# Substitutions in a minibinder against a Flavobacteriales substrate-binding protein

The target was a phosphate/phosphite/phosphonate ABC transporter substrate-binding protein from Flavobacteriales, possibly just one domain of it. The site combined a helix and several strands rich in nonpolar side chains, bordered by loops and some charged residues.

Target sequence: MKYIIISFLLSVLFIFQGTTHAQNLVPVESTIEHADKLRPCLLVYVDPEPKTLKKAWRDFLKEKYDFKLKGIGFLSNKDVLSAKKVTLPAISPNALDFYTEIVPDANGSQMKVFASYG

Starting binder, 70 residues in three helices: MSKEEAKKAYEELSEKYKKLRAEGKEDEAEEVLVEMIELQIILLGKPGGFMDKVEEEERERKRKRKRKRK

Co-folded model of the target and the binder:
């Protein structure tokens, strides 16, 4: 009797964990429609919910690259976050507009990162 | 670091992240997540990556400006 109950609880935990792990944690090249254009982007699926991911991404970009990602807030919870006319030395010596789309996915968030020169 | 090396590093960090989450080590998992996100920025700048397409779009914009001056 006791082993049956313990086995059932362990089975429930195993099933729950086994169904939530993503196959798409590898960034791939994709496209996004932005400003009436189909633009190239990097697409990745990650586990955190959009609100958590947006905060972590904003804080990281501010700390590492000293720019502020706009579109996060109680009145401005946008799917496409932006930082205009910023310099990201790892990707370009020139100022560019940096964008990140973060939307809900079944297992967390879908994240698309792209940039343009204005 | 090459584009292939960065993709491999991301995959390795992704497995480490999953393991840390499953073990309930959330603080350690968030440190790995930040590193995974940084690798996306690095991938943007590698040869054959996303920025090659962005640079091509900017060259096309410059050609259109030159035509208008004529």

Every structure and binding effect described here was computed, not measured. Each mutant was built on and compared with the current lead, meaning the best design so far. Residues belong to the binder unless marked as the target's.

## Glutamate 11 to arginine, valine 54 to leucine

Glu11 in helix 1 grazed target Val26, while Val54 in helix 3 sat against target Ala115 and Tyr117. For this mutant, the predicted strength of binding shrank. No reliable bound structure emerged to show which substitution was responsible, and the starting design remained the current lead.

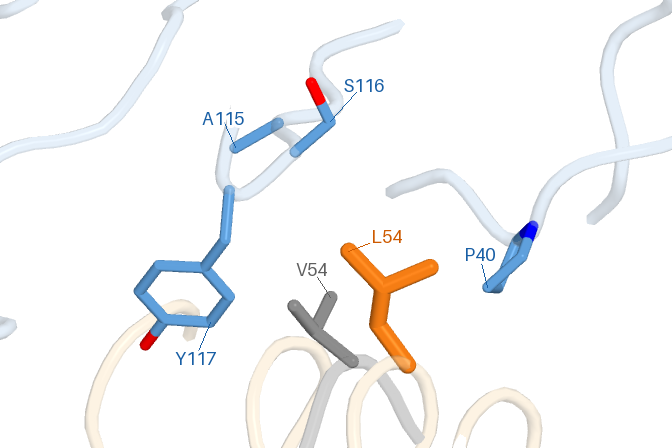
Valine 54 to leucine, with the old side chain gray, the new one orange, and target Pro40, Ala115, Ser116 and Tyr117 blue. Only one of the repeated predictions is pictured each time, with dashes for its possible hydrogen bonds; the description keeps to bonds found in a majority of the models.

## Lysines 3 and 7 to asparagine

Neither helix 1 lysine had a lasting target contact. Replacing both was predicted to disfavor complex formation. The binder's placement became uncertain, so contacts offered no explanation, though asparagine's low helix propensity may have mattered.

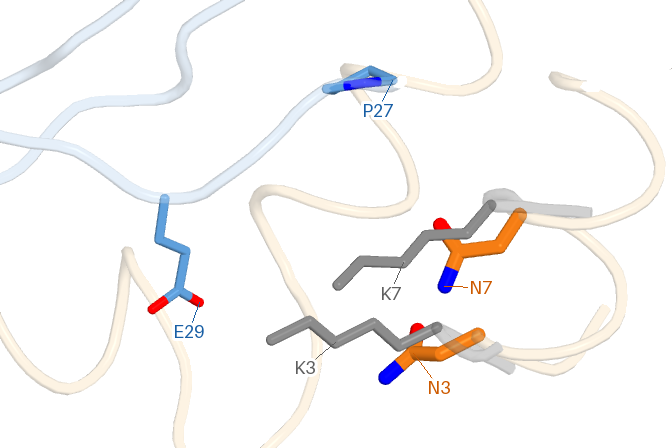
Lysines 3 and 7 to asparagine, overlaid on the earlier pose beside target Pro27 and Glu29.

## Isoleucine 41 to tryptophan, phenylalanine 50 to tyrosine

Ile41 in helix 2 touched target Trp57, and Phe50 in helix 3 touched target Cys41 and Phe114. When both were enlarged, what we saw was looser modelled binding. There was no dependable pose to inspect, but tryptophan may have been too bulky.

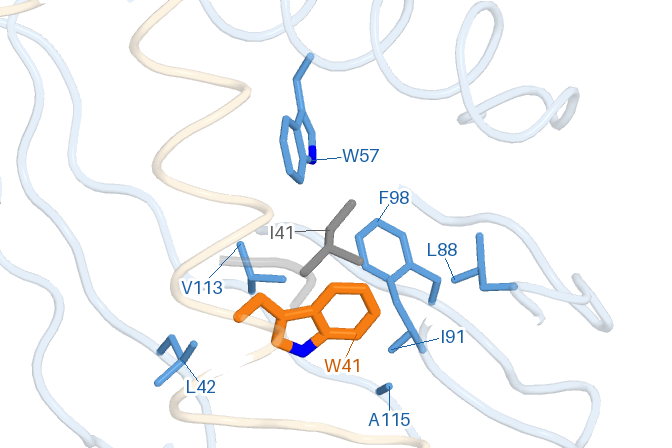
Isoleucine 41 to tryptophan among target residues including Trp57, Ile91 and Phe98.

## Valine 34 to asparagine

Val34 in helix 2 rested on target Phe60. Asparagine here sent predicted binding down against the current lead. The complex could not be modelled with confidence, although trading a nonpolar contact for a polar amide was a plausible cost.

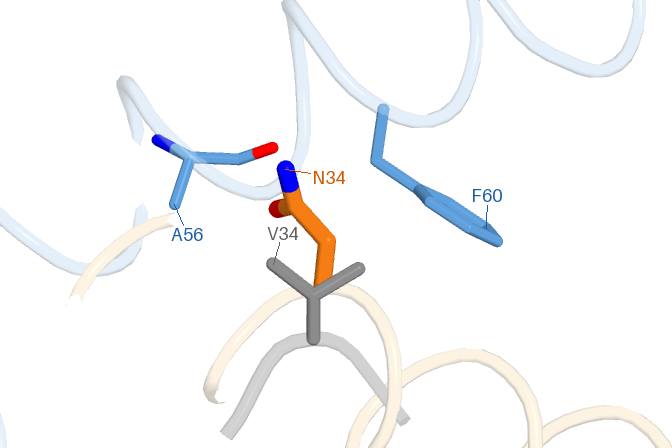
Valine 34 to asparagine beside target Ala56 and Phe60.

## Valine 34 to asparagine, glutamine 40 to leucine

This mutant again replaced the valine on target Phe60, along with Gln40 in helix 2, which only skimmed target Pro27, Leu42, Val44 and Met111. The predicted strength of binding grew, and the mutant became the current lead.

Leu40 settled against target Pro27 and Val44, Leu44 gained target Phe98, and Asn34 hardly reached target Phe60. Since Asn34 alone had been unfavorable, the gain pointed to Leu40, which probably suited this greasy patch better than an amide needing hydrogen-bond partners.

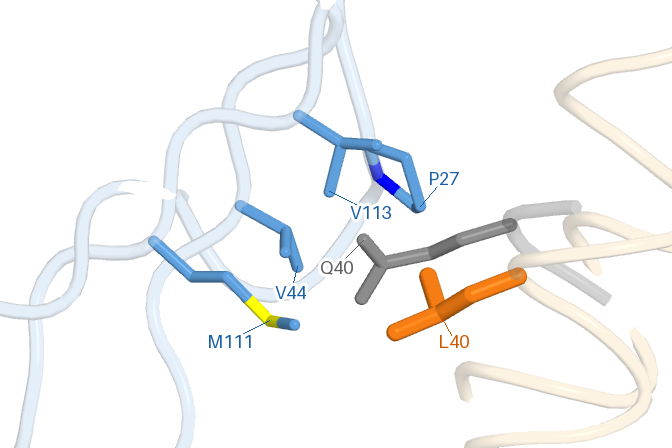
Glutamine 40 to leucine with target Pro27, Val44, Met111 and Val113.

## Leucine 33 to arginine, methionine 51 to phenylalanine

Leu33 in helix 2 lay against target Pro48 and Ala56, and Met51 in helix 3 against target Ile91. The pair of substitutions was predicted to strongly disfavor complex formation. No trustworthy pose remained. A charge on a nonpolar surface or a rigid ring replacing a flexible chain could each have contributed.

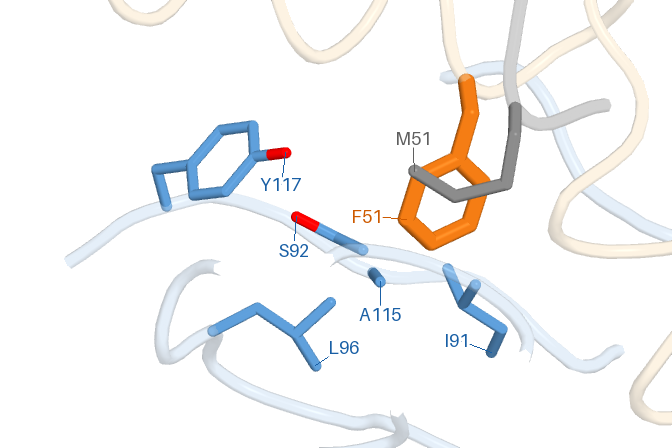
Methionine 51 to phenylalanine near target Ile91, Leu96 and Tyr117.

## Isoleucine 37 to phenylalanine

Ile37 in helix 2 contacted Ala56, Trp57 and Phe60 on the target helix. Introducing phenylalanine gave tighter computed binding, and it was carried forward.

The ring kept those partners and added target Leu53. Asn34 now engaged target Phe60, and Leu40 reached target Leu42 and Met111, although Leu33 lost target Pro48 and Ala56 and Ile41 lost target Trp57. The larger ring probably filled this partly aromatic surface well enough to outweigh the losses.

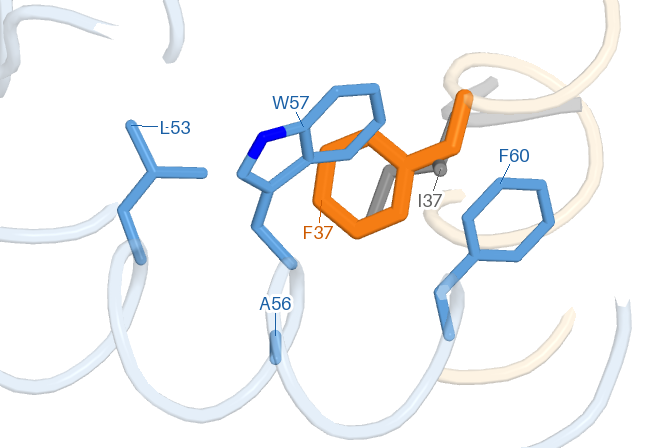
Isoleucine 37 to phenylalanine with target Leu53, Ala56, Trp57 and Phe60.

## Glutamate 15 to lysine, phenylalanine 37 to isoleucine

Glu15 in helix 1 leaned on target Leu25, and Phe37 lay along the target helix. With both replaced, predicted binding was down versus the current lead. Lys15 found no stable partner, while Ile37 lost target Leu53 and the surrounding contacts largely reverted. That fitted a preference for the ring, though Lys15 may have shared the blame.

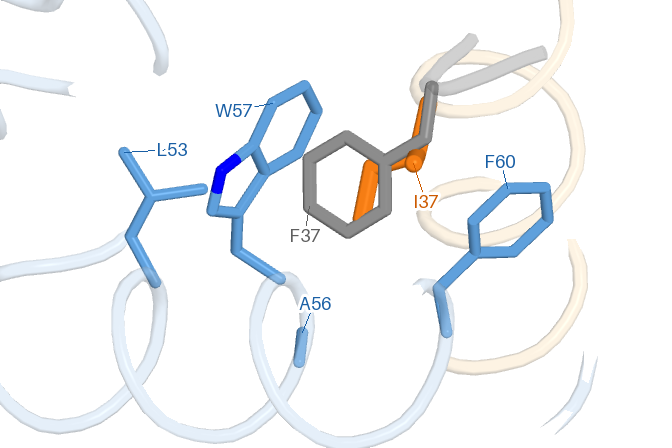
Phenylalanine 37 to isoleucine with target Leu53, Ala56, Trp57 and Phe60.

## Glutamate 11 to alanine, phenylalanine 50 to tyrosine

Glu11 touched target Val26, and Phe50 now touched target Pro40, Phe114 and Ala115. For this mutant, the expected strength of binding persisted, and the current lead stayed.

Ala11 met target Leu25. Tyr50 hydrogen-bonded to the backbone of target Pro40 and Ala115, while Leu40 lost target Leu42. The new hydrogen bonds may only have repaid the cost of stripping water from the polar groups.

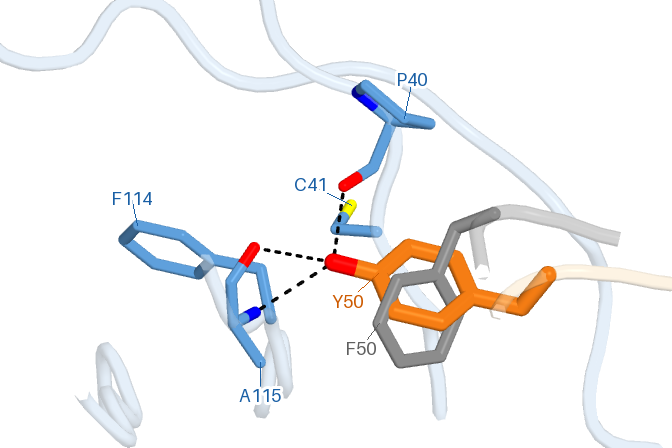
Phenylalanine 50 to tyrosine with target Pro40, Cys41, Phe114 and Ala115.

## Phenylalanine 37 to valine, glutamate 38 to methionine

Both helix 2 residues touched target Phe60, and Phe37 also covered target Leu53, Ala56 and Trp57. In the prediction, these substitutions heavily disfavored complex formation. No credible bound arrangement appeared. Valine was probably too small to replace the ring, but methionine's part could not be separated.

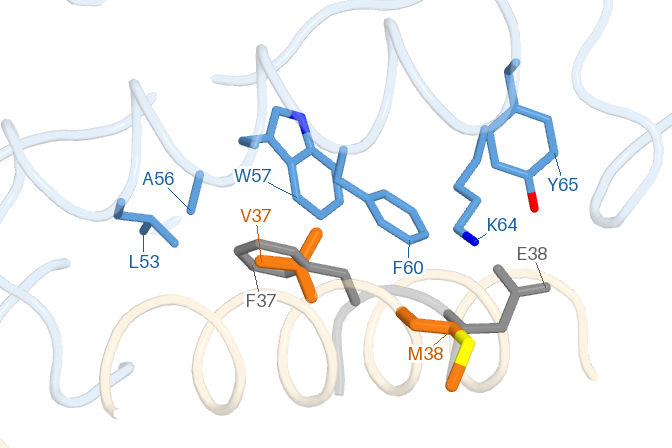
Phenylalanine 37 to valine and glutamate 38 to methionine near target Trp57, Phe60, Lys64 and Tyr65.

## Serine 14 to alanine

Ser14 in helix 1 just brushed target Leu25. With alanine introduced, we saw steady predicted binding, and the current lead was retained. Ala14 made closer contact with that leucine, apparently too small a gain to matter alone.

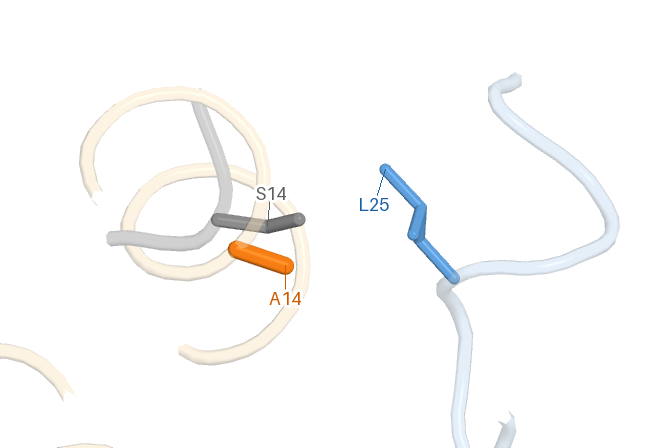
Serine 14 to alanine beside target Leu25, with the old binder overlaid on the new pose.

## Phenylalanine 37 to tyrosine

Phe37 nestled against target Leu53, Ala56, Trp57 and Phe60. Adding a hydroxyl brought computed binding down relative to the current lead. Tyr37 kept the same partners, but Leu40 lost target Leu42. The polar tip was probably poorly accommodated here, suggesting that an aromatic ring alone was not enough.

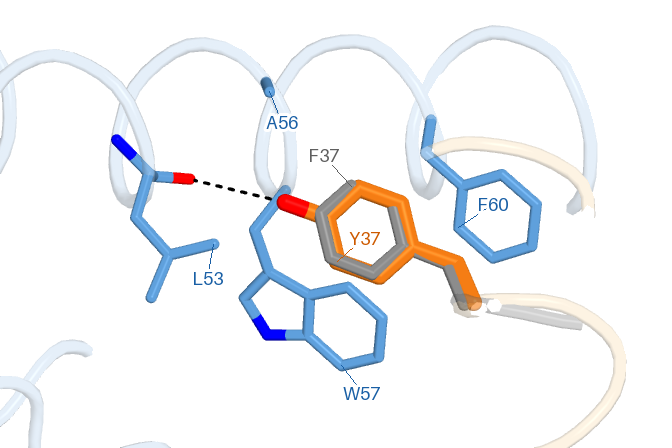
Phenylalanine 37 to tyrosine with target Leu53, Ala56, Trp57 and Phe60.

## Tyrosine 10 to proline

Tyr10 in helix 1 spanned target Leu25, Pro27 and Val44. For the proline mutant, modelled binding strength shrank. Pro10 reached only target Leu25 and Val26. Met36 picked up target Leu25, but Glu11 lost target Val26 and Lys3 lost its salt bridge to target Glu29. Besides removing a broad ring, proline likely disturbed the helix, since it lacks a backbone amide hydrogen.

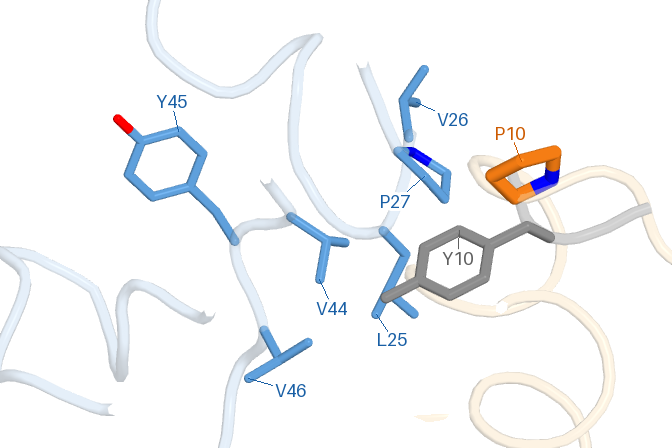
Tyrosine 10 to proline near target Leu25, Val26, Pro27 and Val44.

## Isoleucine 41 to leucine, glycine 49 to aspartate

Ile41 touched target Phe60 and Tyr65, while Gly49, in the loop before helix 3, grazed target Glu29. Together the substitutions were expected to disfavor complex formation.

Leu41 added target Ile91 and Phe98, and Asp49 had no consistent partner. Despite further gains, Lys3, Phe50 and Met51 lost target Glu29, Phe114 and Ile91, respectively. Aspartate may have repelled target Glu29 or strained the loop, but it was not tested alone.

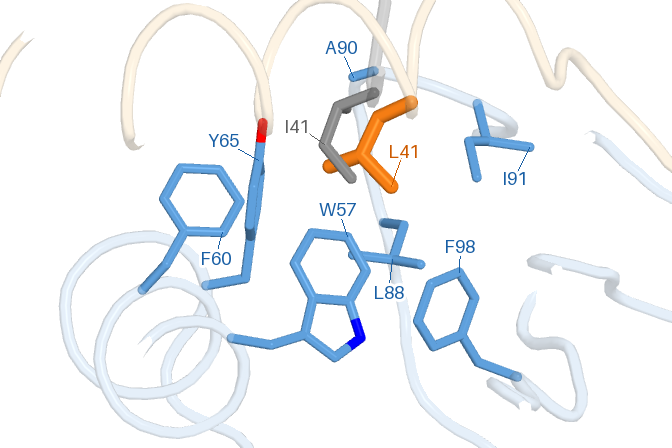
Isoleucine 41 to leucine near target Phe60, Tyr65, Ile91 and Phe98.

## Serine 14 to alanine, phenylalanine 50 to isoleucine

Ser14 lightly touched target Leu25, and Phe50 rested on target Pro40, Phe114 and Ala115. With both substitutions introduced, we saw much tighter predicted binding, and this mutant became the current lead.

Ala14 again met target Leu25, while Ile50 lay along target Glu29, Pro40, Cys41 and Leu42. Lys18 gained a salt bridge to target Asp47, and Ile41 regained target Trp57. Because Ala14 alone had changed little, Ile50 was the likely driver, possibly with its help. A compact, branched side chain may have fitted these strands better and let the whole binder settle.

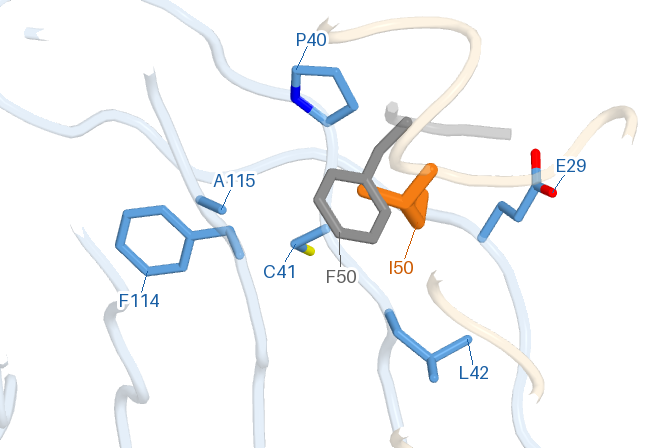
Phenylalanine 50 to isoleucine with target Glu29, Pro40, Cys41, Leu42, Phe114 and Ala115.

## Glutamate 58 to glutamine, arginine 61 to leucine

Farther along helix 3, Glu58 lay against target Tyr117, which Arg61 scarcely reached. The substitutions left predicted binding flat versus the current lead and were not kept. Gln58 preserved the contact and Leu61 made no lasting one, suggesting that neither charge was essential.

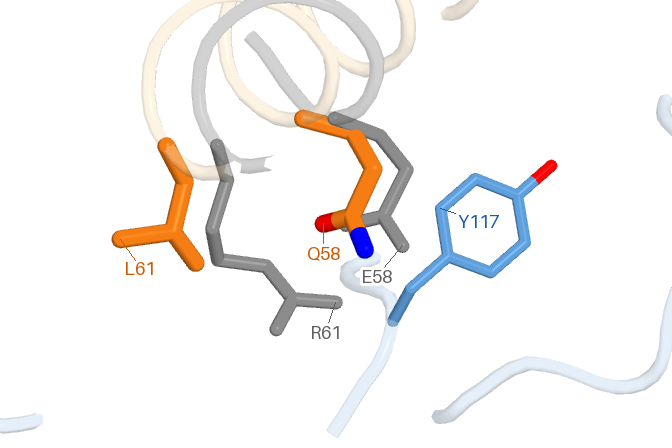
Glutamate 58 to glutamine and arginine 61 to leucine beside target Tyr117.

## Glutamate 11 to aspartate, glycine 49 to asparagine

Glu11 contacted target Val26, and Gly49 skimmed target Glu29. For this mutant, the computed strength of binding fell. Asp11 kept its partner, Asn49 engaged target Glu29, and Lys7 hydrogen-bonded to the backbone of target Pro27, but Lys18 lost its salt bridge to target Asp47. That loss, aspartate's weaker helix propensity or a stiffer loop could have been responsible.

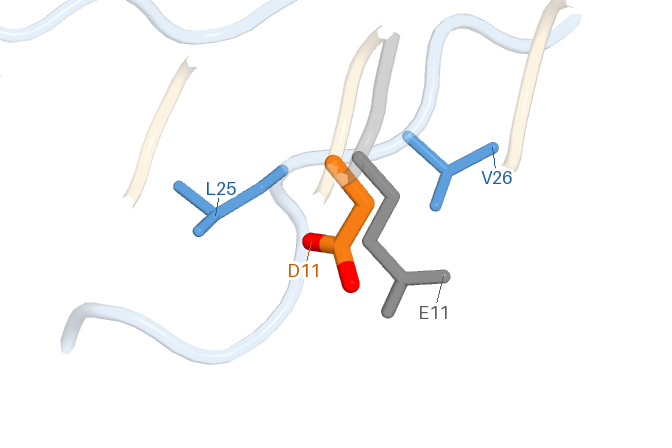
Glutamate 11 to aspartate with target Leu25 and Val26.

## Glutamate 57 to lysine

Glu57 in helix 3 made only glancing contact with target Pro40. Reversing its charge was predicted to leave complex formation essentially unaffected, so the current lead stood. Lys57 merely brushed target Leu38, as might be expected at the rim of an interface.

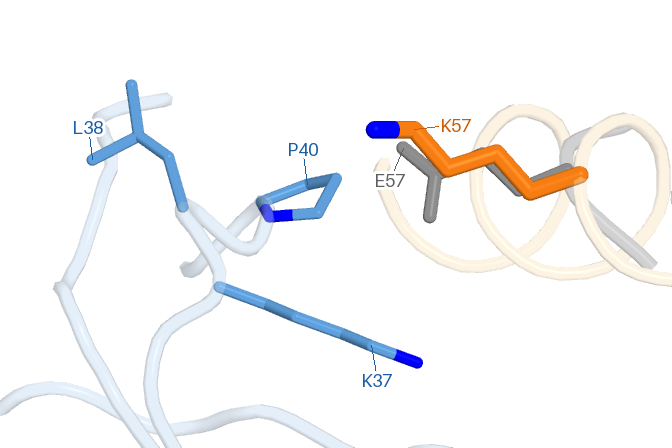
Glutamate 57 to lysine near target Lys37, Leu38 and Pro40.

## Phenylalanine 37 to threonine, glutamate 38 to phenylalanine

Phe37 covered target Leu53, Ala56, Trp57 and Phe60, while Glu38 touched target Phe60 and hydrogen-bonded to target Tyr65. Introducing this pair gave looser predicted binding.

Thr37 held only target Trp57 and Phe60, and Phe38 kept target Phe60 without the hydrogen bond. Leu33 and Leu40 gained contacts, but Lys18 lost its salt bridge and Asn34 lost target Phe60. A ring at position 38 apparently could not stand in for one at 37.

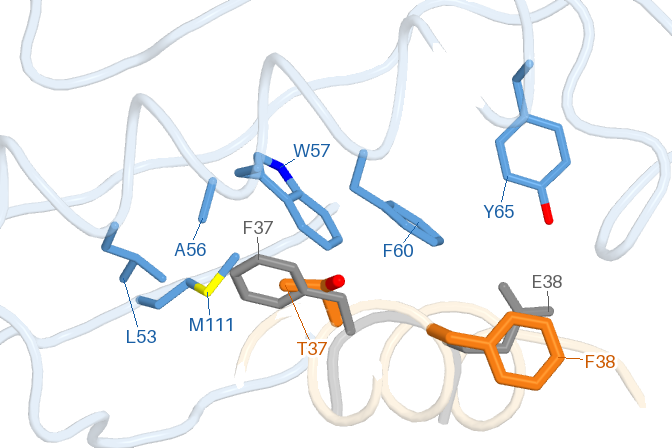
Phenylalanine 37 to threonine and glutamate 38 to phenylalanine near target Leu53, Trp57, Phe60 and Tyr65.

## The final design and what this target wants

The best design carried serine 14 to alanine, valine 34 to asparagine, isoleucine 37 to phenylalanine, glutamine 40 to leucine and phenylalanine 50 to isoleucine. It was predicted to bind far better than the start, with a confidently modelled interface.

Final sequence: MSKEEAKKAYEELAEKYKKLRAEGKEDEAEEVLNEMFELLIILLGKPGGIMDKVEEEERERKRKRKRKRK

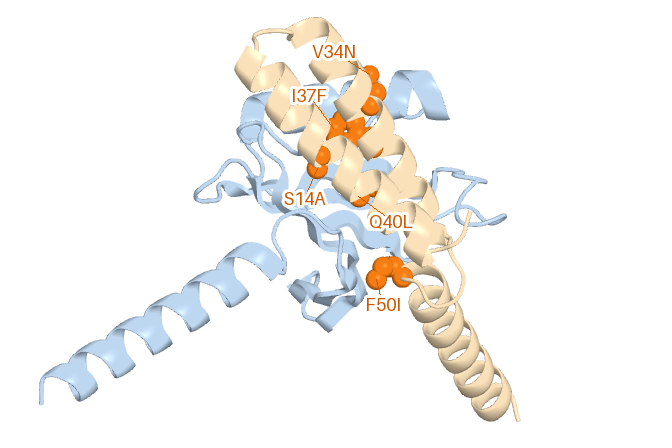
The final complex, with the target pale blue, the binder pale orange and the side chains that differ from the start as orange spheres.

The predictions favored a nonpolar core with well-matched shapes: phenylalanine at 37 against the target helix, leucine at 40 over target Pro27, Leu42, Val44 and Met111, and isoleucine rather than a ring at 50, beside target Pro40 to Leu42. Ile41, Leu44 and Met51 extended that core, and Tyr10 covered target Leu25 and Pro27.

Around it, Lys3 and Lys53 paired with target Glu29, Lys18 with target Asp47, Glu38 with target Tyr65, and Glu55 with target Tyr117. Positions 14, 57, 58 and 61 tolerated the substitutions tried, and Asn34 came along with no evidence of a benefit of its own.

The predictions argued against smaller or hydroxyl-bearing residues at 37 and proline at 10. Less certainly, because these came only in pairs, they also discouraged replacing Gly49, or placing arginine at 33, tryptophan at 41 or phenylalanine at 51.